User: The target is integration host factor subunit alpha from a Legionellales bacterium: MTTLTKADIADRLSQMLSVSRPSAKKFVNEFFDTMVDTLSKCEDLKISGFGSFIIHAKNARPGRNPKSGEPKTIDARKVVIFKPGSKLKDKLKLSKVDIKTVENV
The starting binder is an antibody Fv: VH: EVQLVQSGAEVKKPGESLRISCKGSGYSFTDSYIEWVRQMPGKGLEWMGDINLKSSFTTYSPSFQGHVTISADKSISTAYLQWSSLKASDTAMYYCARRREGDELHFDYWGQGTLVTVSS VL: DIVMTQTPLSLPVTPGEPASISCKSSQSLLDEDDGIDYLTWYLQKPGQSPQLLIYWGSFRASGVPDRFSGSGSGTDFTLKISRVEAEDVGVYYCQNTFMVPDTFGQGTKLEIK

Predicted complex (target, then binder):
């Protein structure tokens, strides 16, 4: 079972592009840091052929009547949602790799 | 104490398969890489490739791509080097070595070596 | 691939005298951003596995005597032993740890005269 990491991406880029390991690592770190910077400004991020990262606000005051008696309100918070693009979904659908199903439809 | 213990010497014939092992102990096995290095009789060291034990991702020297398979079983802290069809030119000493996760990139601990002899 | 060239290939030395081993790479191993040379030295004593001596061109590994020192930068590196002892015999290898594949030099066999 394989779980891809940033280090693995950097190693592959180093090998594929014949760049130094330190340079490949900097590339990957800067790439993802740019994504973090964009998302931290509550800006959506779209990667053509891959998918979109969308910021959603979660209201932390669910049906909170003033009279509910909760001594502390739960603050609103932000979450990042990844929505796979159609190309990615199609590749996953055609995959011949079996995985254990946790929940059927 | 960090230790890498390799499987014992092997005598094989051309065309046979072989898997040799490298078991790590005394450290967090999955927070490291295992490197494989070949030393042909009377010759120097040759880097073969490695495995990232956190991810199981492998990287091969172009000279060994397609000739060997590197893998691991994390549950028993063991890395493997495998041939599907040995050649006489595979006769060599094979070392495993640890590289820690991070920027140091050097091989700080080495196994004792596994001598593989392939002759008809 | 980065070619690592060691000279000499054989180095007979009288005990107590200094020794010097050269390693040259076909490309710079210096990362301009962090100022580090990704060059590593190993010693393989007779009948033993290699052991780490020097990393990043000049940093001694834990337990390595201070008579060993590494110097140089870019493409030219030197390993020096200030006073050779009998236990220092073996083959010394430099290694590129800058770019895949992580190539080794040919080795320098240090022997007592």
């Amino acid at each position: 079972m394989t779980t891809l990491t940033k280090a693995d991406i950097a190693d592959r880029l180093s090998q594929m592009l014949s760049v130094s390991r330190p340079s490949a690592k900097k590339f990957v770190n800067e790439f993802f840091d740019t994504m973090v910077d964009t998302l931290s400004k509550c800006e959506d991020l779209k990667i053509s052929g891959f998918g979109s990262f969308i910021i959603h606000a979660k209201n932390a005051r669910p049906g909170r009547n003033p009279k509910s008696g909760e001594p502390k309100t739960i603050d609103a918070r932000k979450v990042v949602i990844f929505k796979p693009g159609s190309k990615l979904k199609d590749k996953l659908k055609l995959s011949k790799v079996d995985i254990k199903t946790v929940e059927n439809v | 104490e960090v230790q890498l213990v390799q499987s014992g010497a092997e005598v094989k014939k051309p065309g046979e398969s072989l898997r040799i092992s490298c078991k790590g102990s005394g450290y967090s096995f999955t927070d490291s890489y295992i490197e494989w290095v070949r030393q042909m009789p009377g010759k120097g060291l040759e880097w073969m490739g490695d495995i990232n034990l956190k991810s199981s991702f492998t990287t091969y020297s172009p000279s060994f791509q397609g000739h060997v398979t590197i893998s691991a079983d994390k549950s028993i802290s063991t890395a493997y080097l495998q041939w599907s069809s040995l050649k006489a030119s595979d006769t060599a000493m094979y070392y495993c070595a640890r590289r820690r996760e991070g920027d140091e990139l050097h091989f700080d601990y080495w196994g004792q070596g596994t001598l593989v002899t392939v002759s008809s | 691939d980065i070619v690592m060239t060691q000279t000499p290939l054989s180095l007979p030395v009288t005990p107590g005298e200094p020794a010097s081993i050269s390693c040259k790479s076909s490309q710079s191993l210096l990362d301009e951003d962090d100022g580090i040379d990704y060059l590593t030295w190993y010693l393989q004593k007779p009948g033993q596995s290699p052991q780490l001596l020097i990393y990043w061109g000049s940093f001694r590994a834990s337990g390595v005597p201070d008579r060993f020192s590494g110097s140089g930068s870019g493409t030219d590196f030197t390993l020096k032993i200030s006073r050779v002892e009998a236990e220092d015999v073996g083959v010394y290898y430099c290694q590129n740890t800058f770019m895949v594949p992580d190539t080794f030099g040919q080795g320098t066999k240090l022997e007592i005269k």
Where do they meet?

Reply: Near the target's N-terminus. CDR-H2 lies against target Thr3, Leu4 and Asp8, while CDR-H3, CDR-L1 and CDR-L3 surround the stretch from Ser18 to Lys26. Binder residues carry H: or L: for heavy or light chain, target residues have no prefix, and numbering is sequential along each chain. All structures and outcomes here are computed rather than measured.

User: What does tyrosine in place of H:Ser55 do?

Reply: It is a predicted loss. This CDR-H2 serine hydrogen-bonds to Asp8 and pairs backbone to backbone with Thr3. The variant has no reliable pose, but a ring may be too bulky for so close an approach.

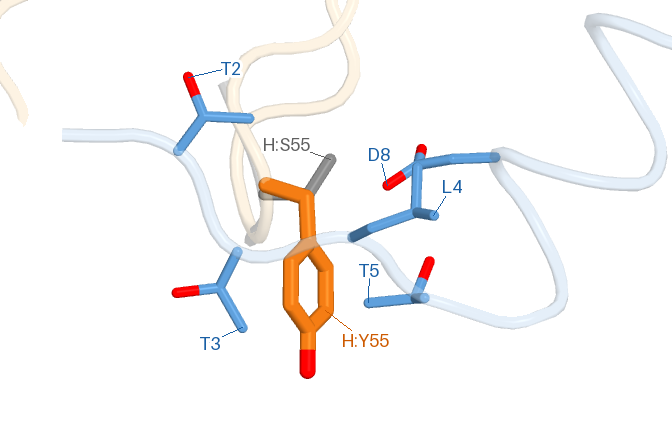
Tyrosine (orange) in place of H:Ser55 (gray), overlaid on the earlier pose, with target Thr3, Leu4 and Asp8 (blue). Each close-up shows one of several predicted models, with close polar atoms joined by dashes; only those that persist from model to model count as bonds in the text.

User: And serine in place of H:Tyr33?

Reply: That ranks lower. The CDR-H1 tyrosine only grazes Ala7 and Asp11, and the variant cannot be placed with confidence, so the contacts leave the loss unexplained.

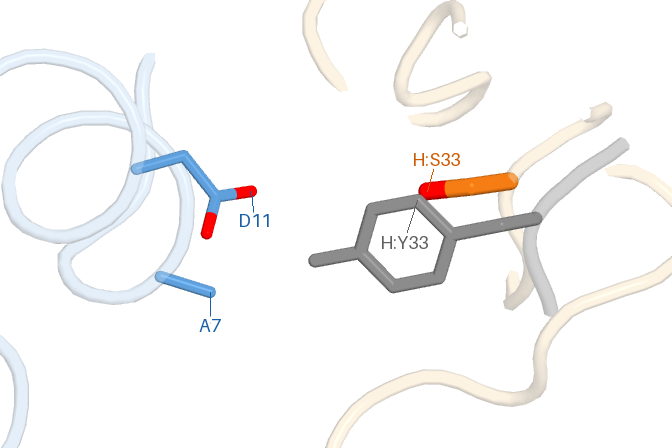
Serine in place of H:Tyr33, with target Ala7 and Asp11.

User: Tryptophan in place of L:Phe98?

Reply: It is predicted to be deleterious. This CDR-L3 phenylalanine rests against Ser20 and Pro22 while its backbone bonds to that of Arg21. The new pose is uncertain; a larger ring might disturb that pairing.

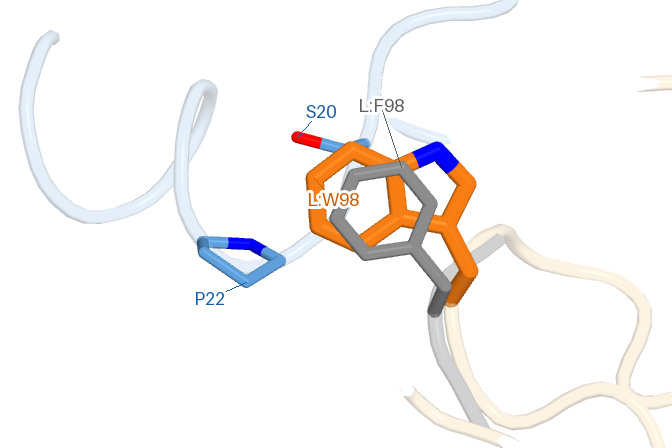
Tryptophan in place of L:Phe98, with target Ser20 and Pro22.

User: What about asparagine in place of H:Ser55?

Reply: A predicted loss, with no dependable pose. Asparagine can hydrogen-bond too, which suggests that serine's small size matters beside Thr3 and Asp8.

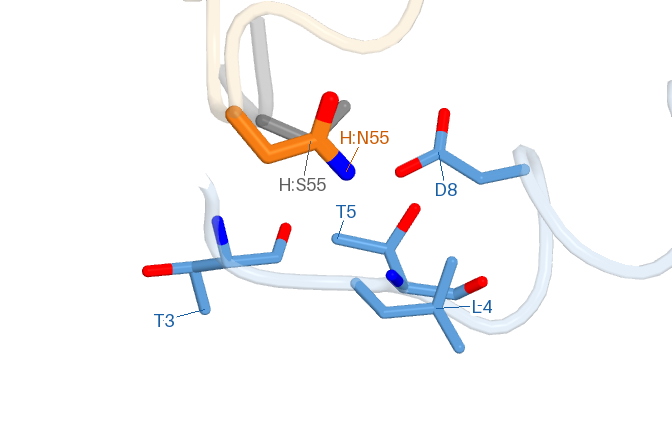
Asparagine in place of H:Ser55, overlaid on the earlier pose, with target Thr3 and Asp8.

User: Phenylalanine in place of H:Ser55, leucine in place of L:Asp31 and tyrosine in place of L:Phe98, together?

Reply: The combination ranks lower. It alters both the Thr3 and Asp8 contact and residues lying against Pro22. No clear pose emerges, and no single edit can be blamed.

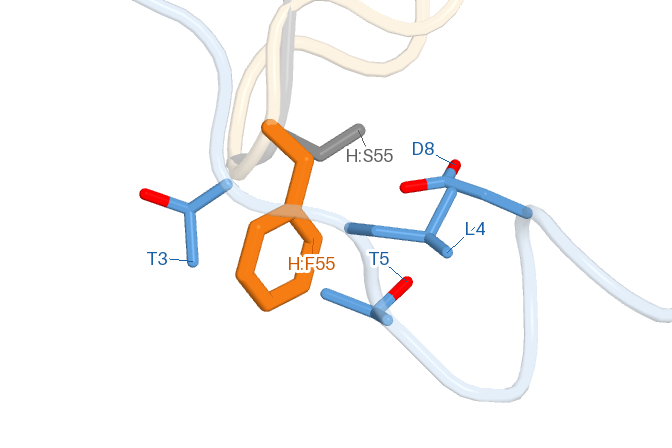
Phenylalanine in place of H:Ser55, overlaid on the earlier pose, with target Thr3 and Asp8.

User: Tryptophan in place of L:Asp33?

Reply: It is predicted to be neutral, so it is not kept. This CDR-L1 position gives up its salt bridge to Lys26 but still leans on that lysine. Elsewhere, H:Tyr33 gains a hydrogen bond to Asp11 and H:Phe57 leaves Arg12, so the changes may cancel.

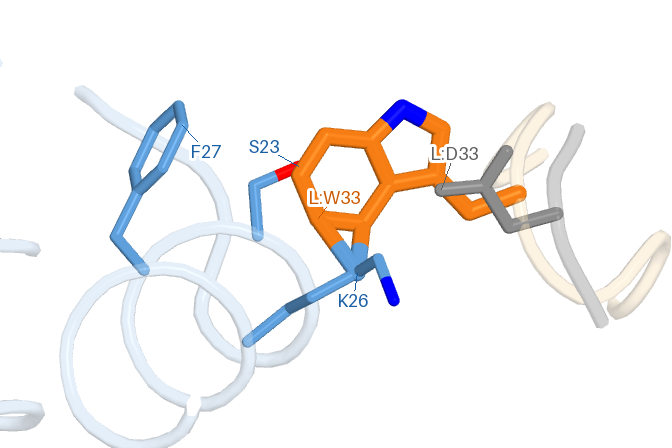
Tryptophan in place of L:Asp33, with target Ser23, Lys26 and Phe27.

User: Leucine in place of L:Phe98?

Reply: This ranks lower, and its placement is unresolved. With tryptophan also losing, Ser20 and Pro22 seem to suit a flat ring of phenylalanine's size rather than just any hydrophobic group.

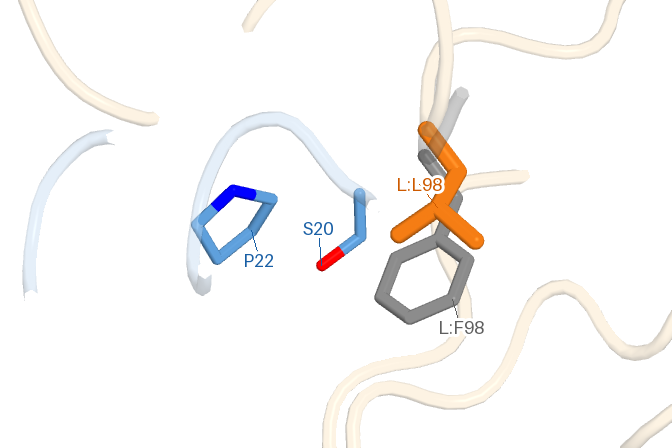
Leucine in place of L:Phe98, with target Ser20 and Pro22.

User: Aspartate in place of H:Asn52, isoleucine in place of L:Asp31 and glutamate in place of L:Phe98?

Reply: The round is a predicted loss, without a trustworthy pose. H:Asn52 hydrogen-bonds to Asp8, which aspartate could repel, and glutamate removes the ring from Pro22. The edits' separate effects are unknown.

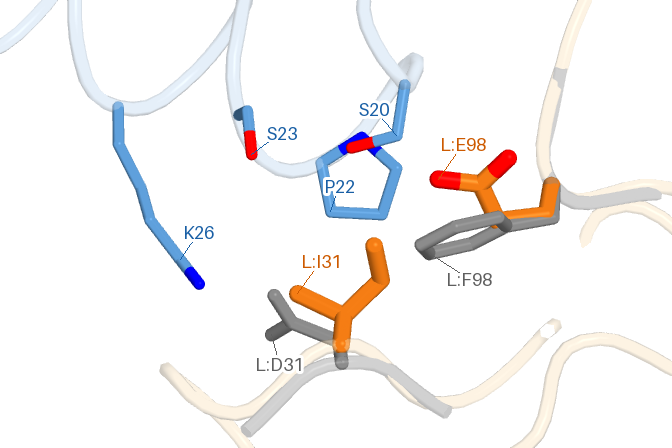
Glutamate in place of L:Phe98 and isoleucine in place of L:Asp31, overlaid on the earlier pose, with target Ser20, Pro22 and Lys26.

User: Tyrosine in place of L:Asp33?

Reply: It ranks about level and is set aside. The ring touches Lys26 without the salt bridge, while H:Tyr33 bonds to Asp11 and H:Thr59 meets Gln15. The negative charge here appears dispensable.

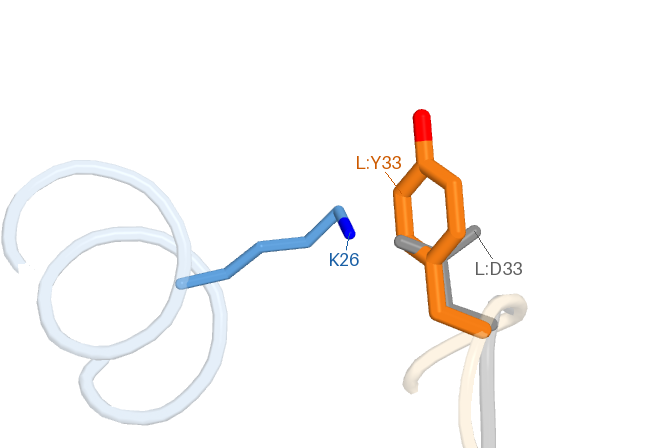
Tyrosine in place of L:Asp33, with target Lys26.

User: Asparagine in place of L:Asp102?

Reply: That is predicted to be deleterious. The CDR-L3 aspartate forms a salt bridge with Arg21. The variant's pose is uncertain, but asparagine keeps the size and drops the charge, so the charge probably matters.

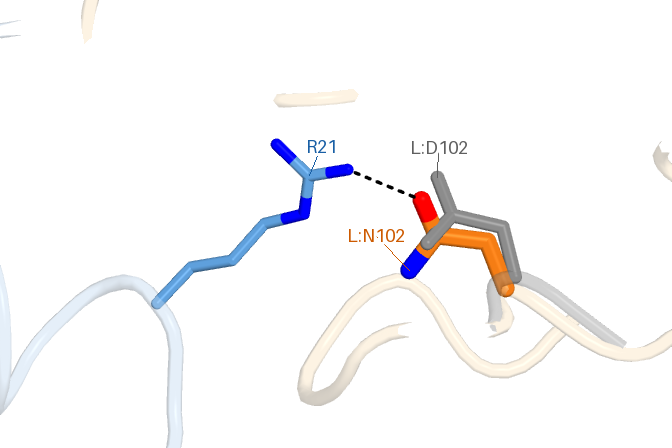
Asparagine in place of L:Asp102, with target Arg21.

User: Tyrosine in place of H:Asn52?

Reply: The prediction is neutral, leaving the starting design as the running best. Packing against Ala7 replaces the hydrogen bond to Asp8, apparently an even trade. H:Tyr33 also bonds to Asp11, while L:Val100 loses touch with Arg21.

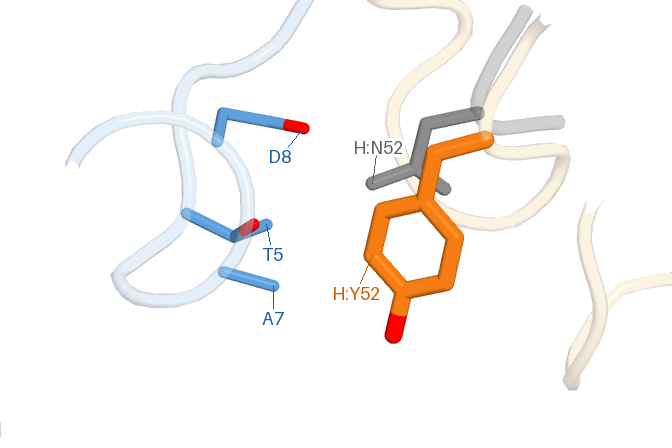
Tyrosine in place of H:Asn52, with target Thr5, Ala7 and Asp8.

User: Tyrosine in place of H:Leu105?

Reply: It ranks higher and becomes the running best. Either side chain at this CDR-H3 position lies against Arg21, but an aromatic ring may better suit arginine's flat, positive end. Backbone hydrogen bonds also appear from L:Thr97 to Arg21 and from L:Val100 to Ser14.

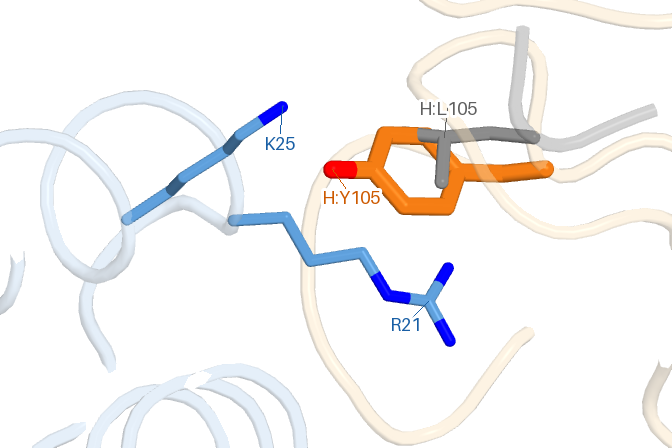
Tyrosine in place of H:Leu105, with target Arg21 and Lys25.

User: Tyrosine in place of H:Phe57, alanine in place of L:Tyr38 and tryptophan in place of L:Asp102?

Reply: A large predicted loss, with no reliable pose. In the running best, H:Phe57 covers Thr2, Leu4 and Asp8, L:Tyr38 rests on Pro22, and L:Asp102 pairs with Arg21. Losing that charge plausibly contributes, given the asparagine result, but this round isolates nothing.

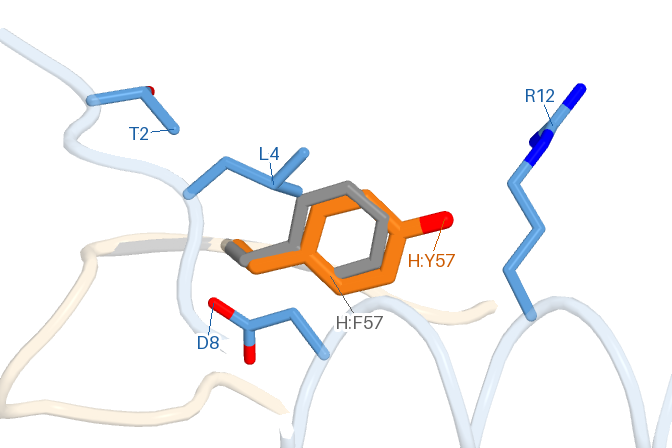
Tyrosine in place of H:Phe57, overlaid on the earlier pose, with target Thr2, Leu4 and Asp8.

User: Asparagine in place of L:Pro101?

Reply: It is predicted to be beneficial and is carried forward. The proline makes no lasting target contact, whereas asparagine hydrogen-bonds to Gln15. L:Met99 also settles against Ser20 and L:Val100 against Asp11, perhaps because CDR-L3 is freer without proline.

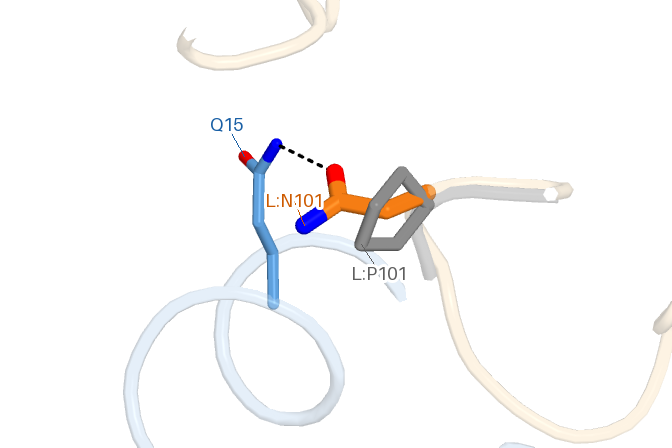
Asparagine in place of L:Pro101, with target Gln15.

User: Arginine in place of H:Ser55, tyrosine in place of L:Phe98 and isoleucine in place of L:Met99?

Reply: Together they rank far lower. The edited light-chain positions keep their contacts, but the pose shifts. H:Arg55 bonds to Thr2 and touches Leu4, abandoning Thr3 and Asp8. H:Asn52 and H:Phe57 also lose Asp8, although H:Lys54 gains a salt bridge to it. Disruption of CDR-H2 is a plausible but unproven cause.

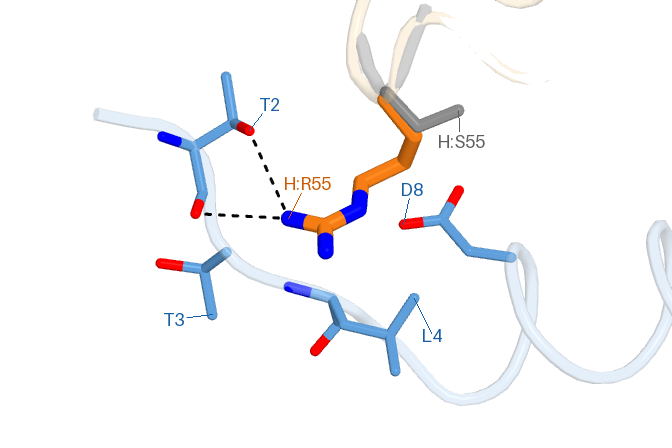
Arginine in place of H:Ser55, with the old binder overlaid on the new pose, beside target Thr2, Thr3, Leu4 and Asp8.

User: Threonine in place of H:Arg99?

Reply: It is predicted to be strongly deleterious. This CDR-H3 arginine sits near the like-charged Arg21, while threonine makes no stable contact. L:Met99 loses Ser20 and H:Tyr33 bonds to Asp11, which hardly explains so large a loss. The arginine may support the loop or complement Asp11.

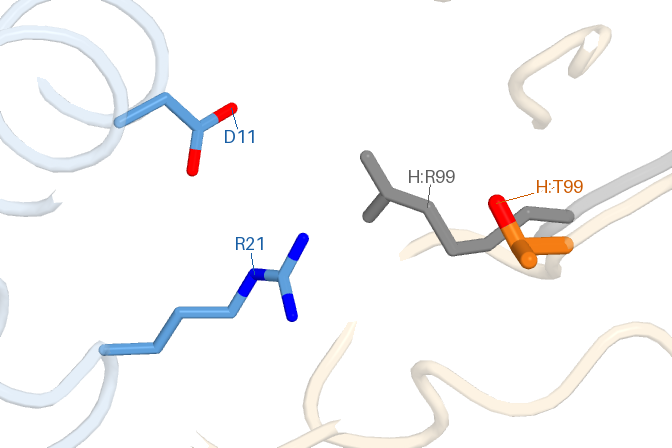
Threonine in place of H:Arg99, with target Asp11 and Arg21.

User: Isoleucine in place of H:Tyr33?

Reply: That ranks far lower. Isoleucine loses the faint contact with Ala7 and Asp11, H:Ser55 loses its bonds to Thr3 and Asp8, and H:Phe57 leaves Thr2. New contacts, including a salt bridge from H:Arg99 to Asp11, do not compensate. Since serine also loses here, the tyrosine may brace CDR-H2.

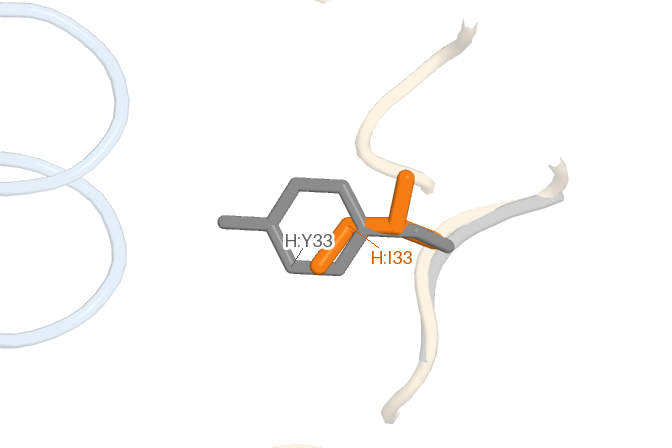
Isoleucine in place of H:Tyr33, with the old binder overlaid on the new pose and no target residue near enough to draw.

User: Tyrosine in place of H:Phe57, asparagine in place of L:Asp33 and asparagine in place of L:Phe59?

Reply: A predicted gain, and all three are kept. H:Tyr57 retains the packing against Thr2, Leu4 and Asp8. L:Asn33 only brushes Lys26, without the salt bridge, and neither L:Phe59 nor L:Asn59, in CDR-L2, steadily contacts the target. These contacts neither explain the gain nor single out an edit.

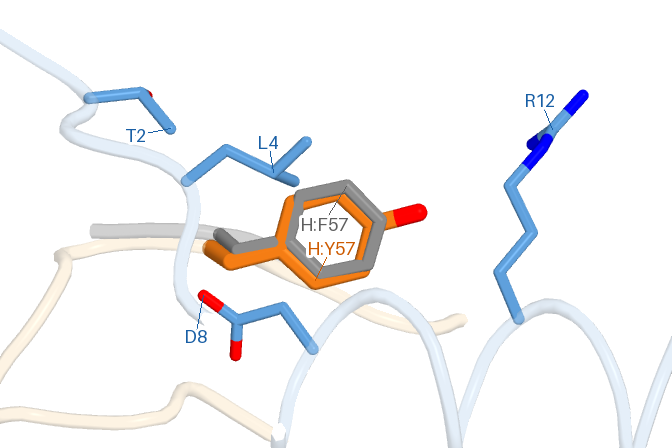
Tyrosine in place of H:Phe57, with target Thr2, Leu4, Asp8 and Arg12.

User: Which design is best overall?

Reply: The one carrying H:Tyr57, H:Tyr105, L:Asn33, L:Asn59 and L:Asn101: VH: EVQLVQSGAEVKKPGESLRISCKGSGYSFTDSYIEWVRQMPGKGLEWMGDINLKSSYTTYSPSFQGHVTISADKSISTAYLQWSSLKASDTAMYYCARRREGDEYHFDYWGQGTLVTVSS VL: DIVMTQTPLSLPVTPGEPASISCKSSQSLLDENDGIDYLTWYLQKPGQSPQLLIYWGSNRASGVPDRFSGSGSGTDFTLKISRVEAEDVGVYYCQNTFMVNDTFGQGTKLEIK
It ranks far higher than the start, with moderate confidence in its predicted interface.

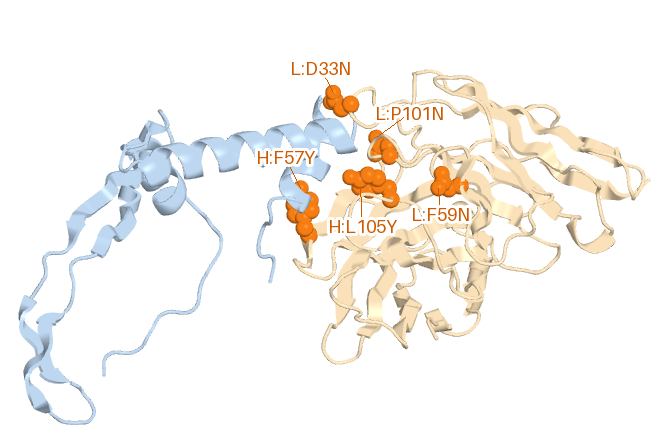
The final complex, with the target pale blue, the binder pale orange and side chains that differ from the start as orange spheres.

User: What does this target want from a binder?

Reply: Around Arg21, the predictions favor a negative charge at L:Asp102 and an aromatic ring at H:Tyr105, with L:Phe98 against Ser20 and Pro22. They also favor a hydrogen-bonding L:Asn101 for Gln15 and, near Thr3, Leu4 and Asp8, a small polar H:Ser55 beside an aromatic H:Tyr57.

They disfavor enlarging H:Ser55, neutralizing L:Asp102, or swapping L:Phe98 for tryptophan or leucine. They also argue for keeping H:Tyr33, despite its slight contact, and H:Arg99, which forms a salt bridge with Asp11 in the final model. The binder position facing Lys26 appears tolerant and needs no charge.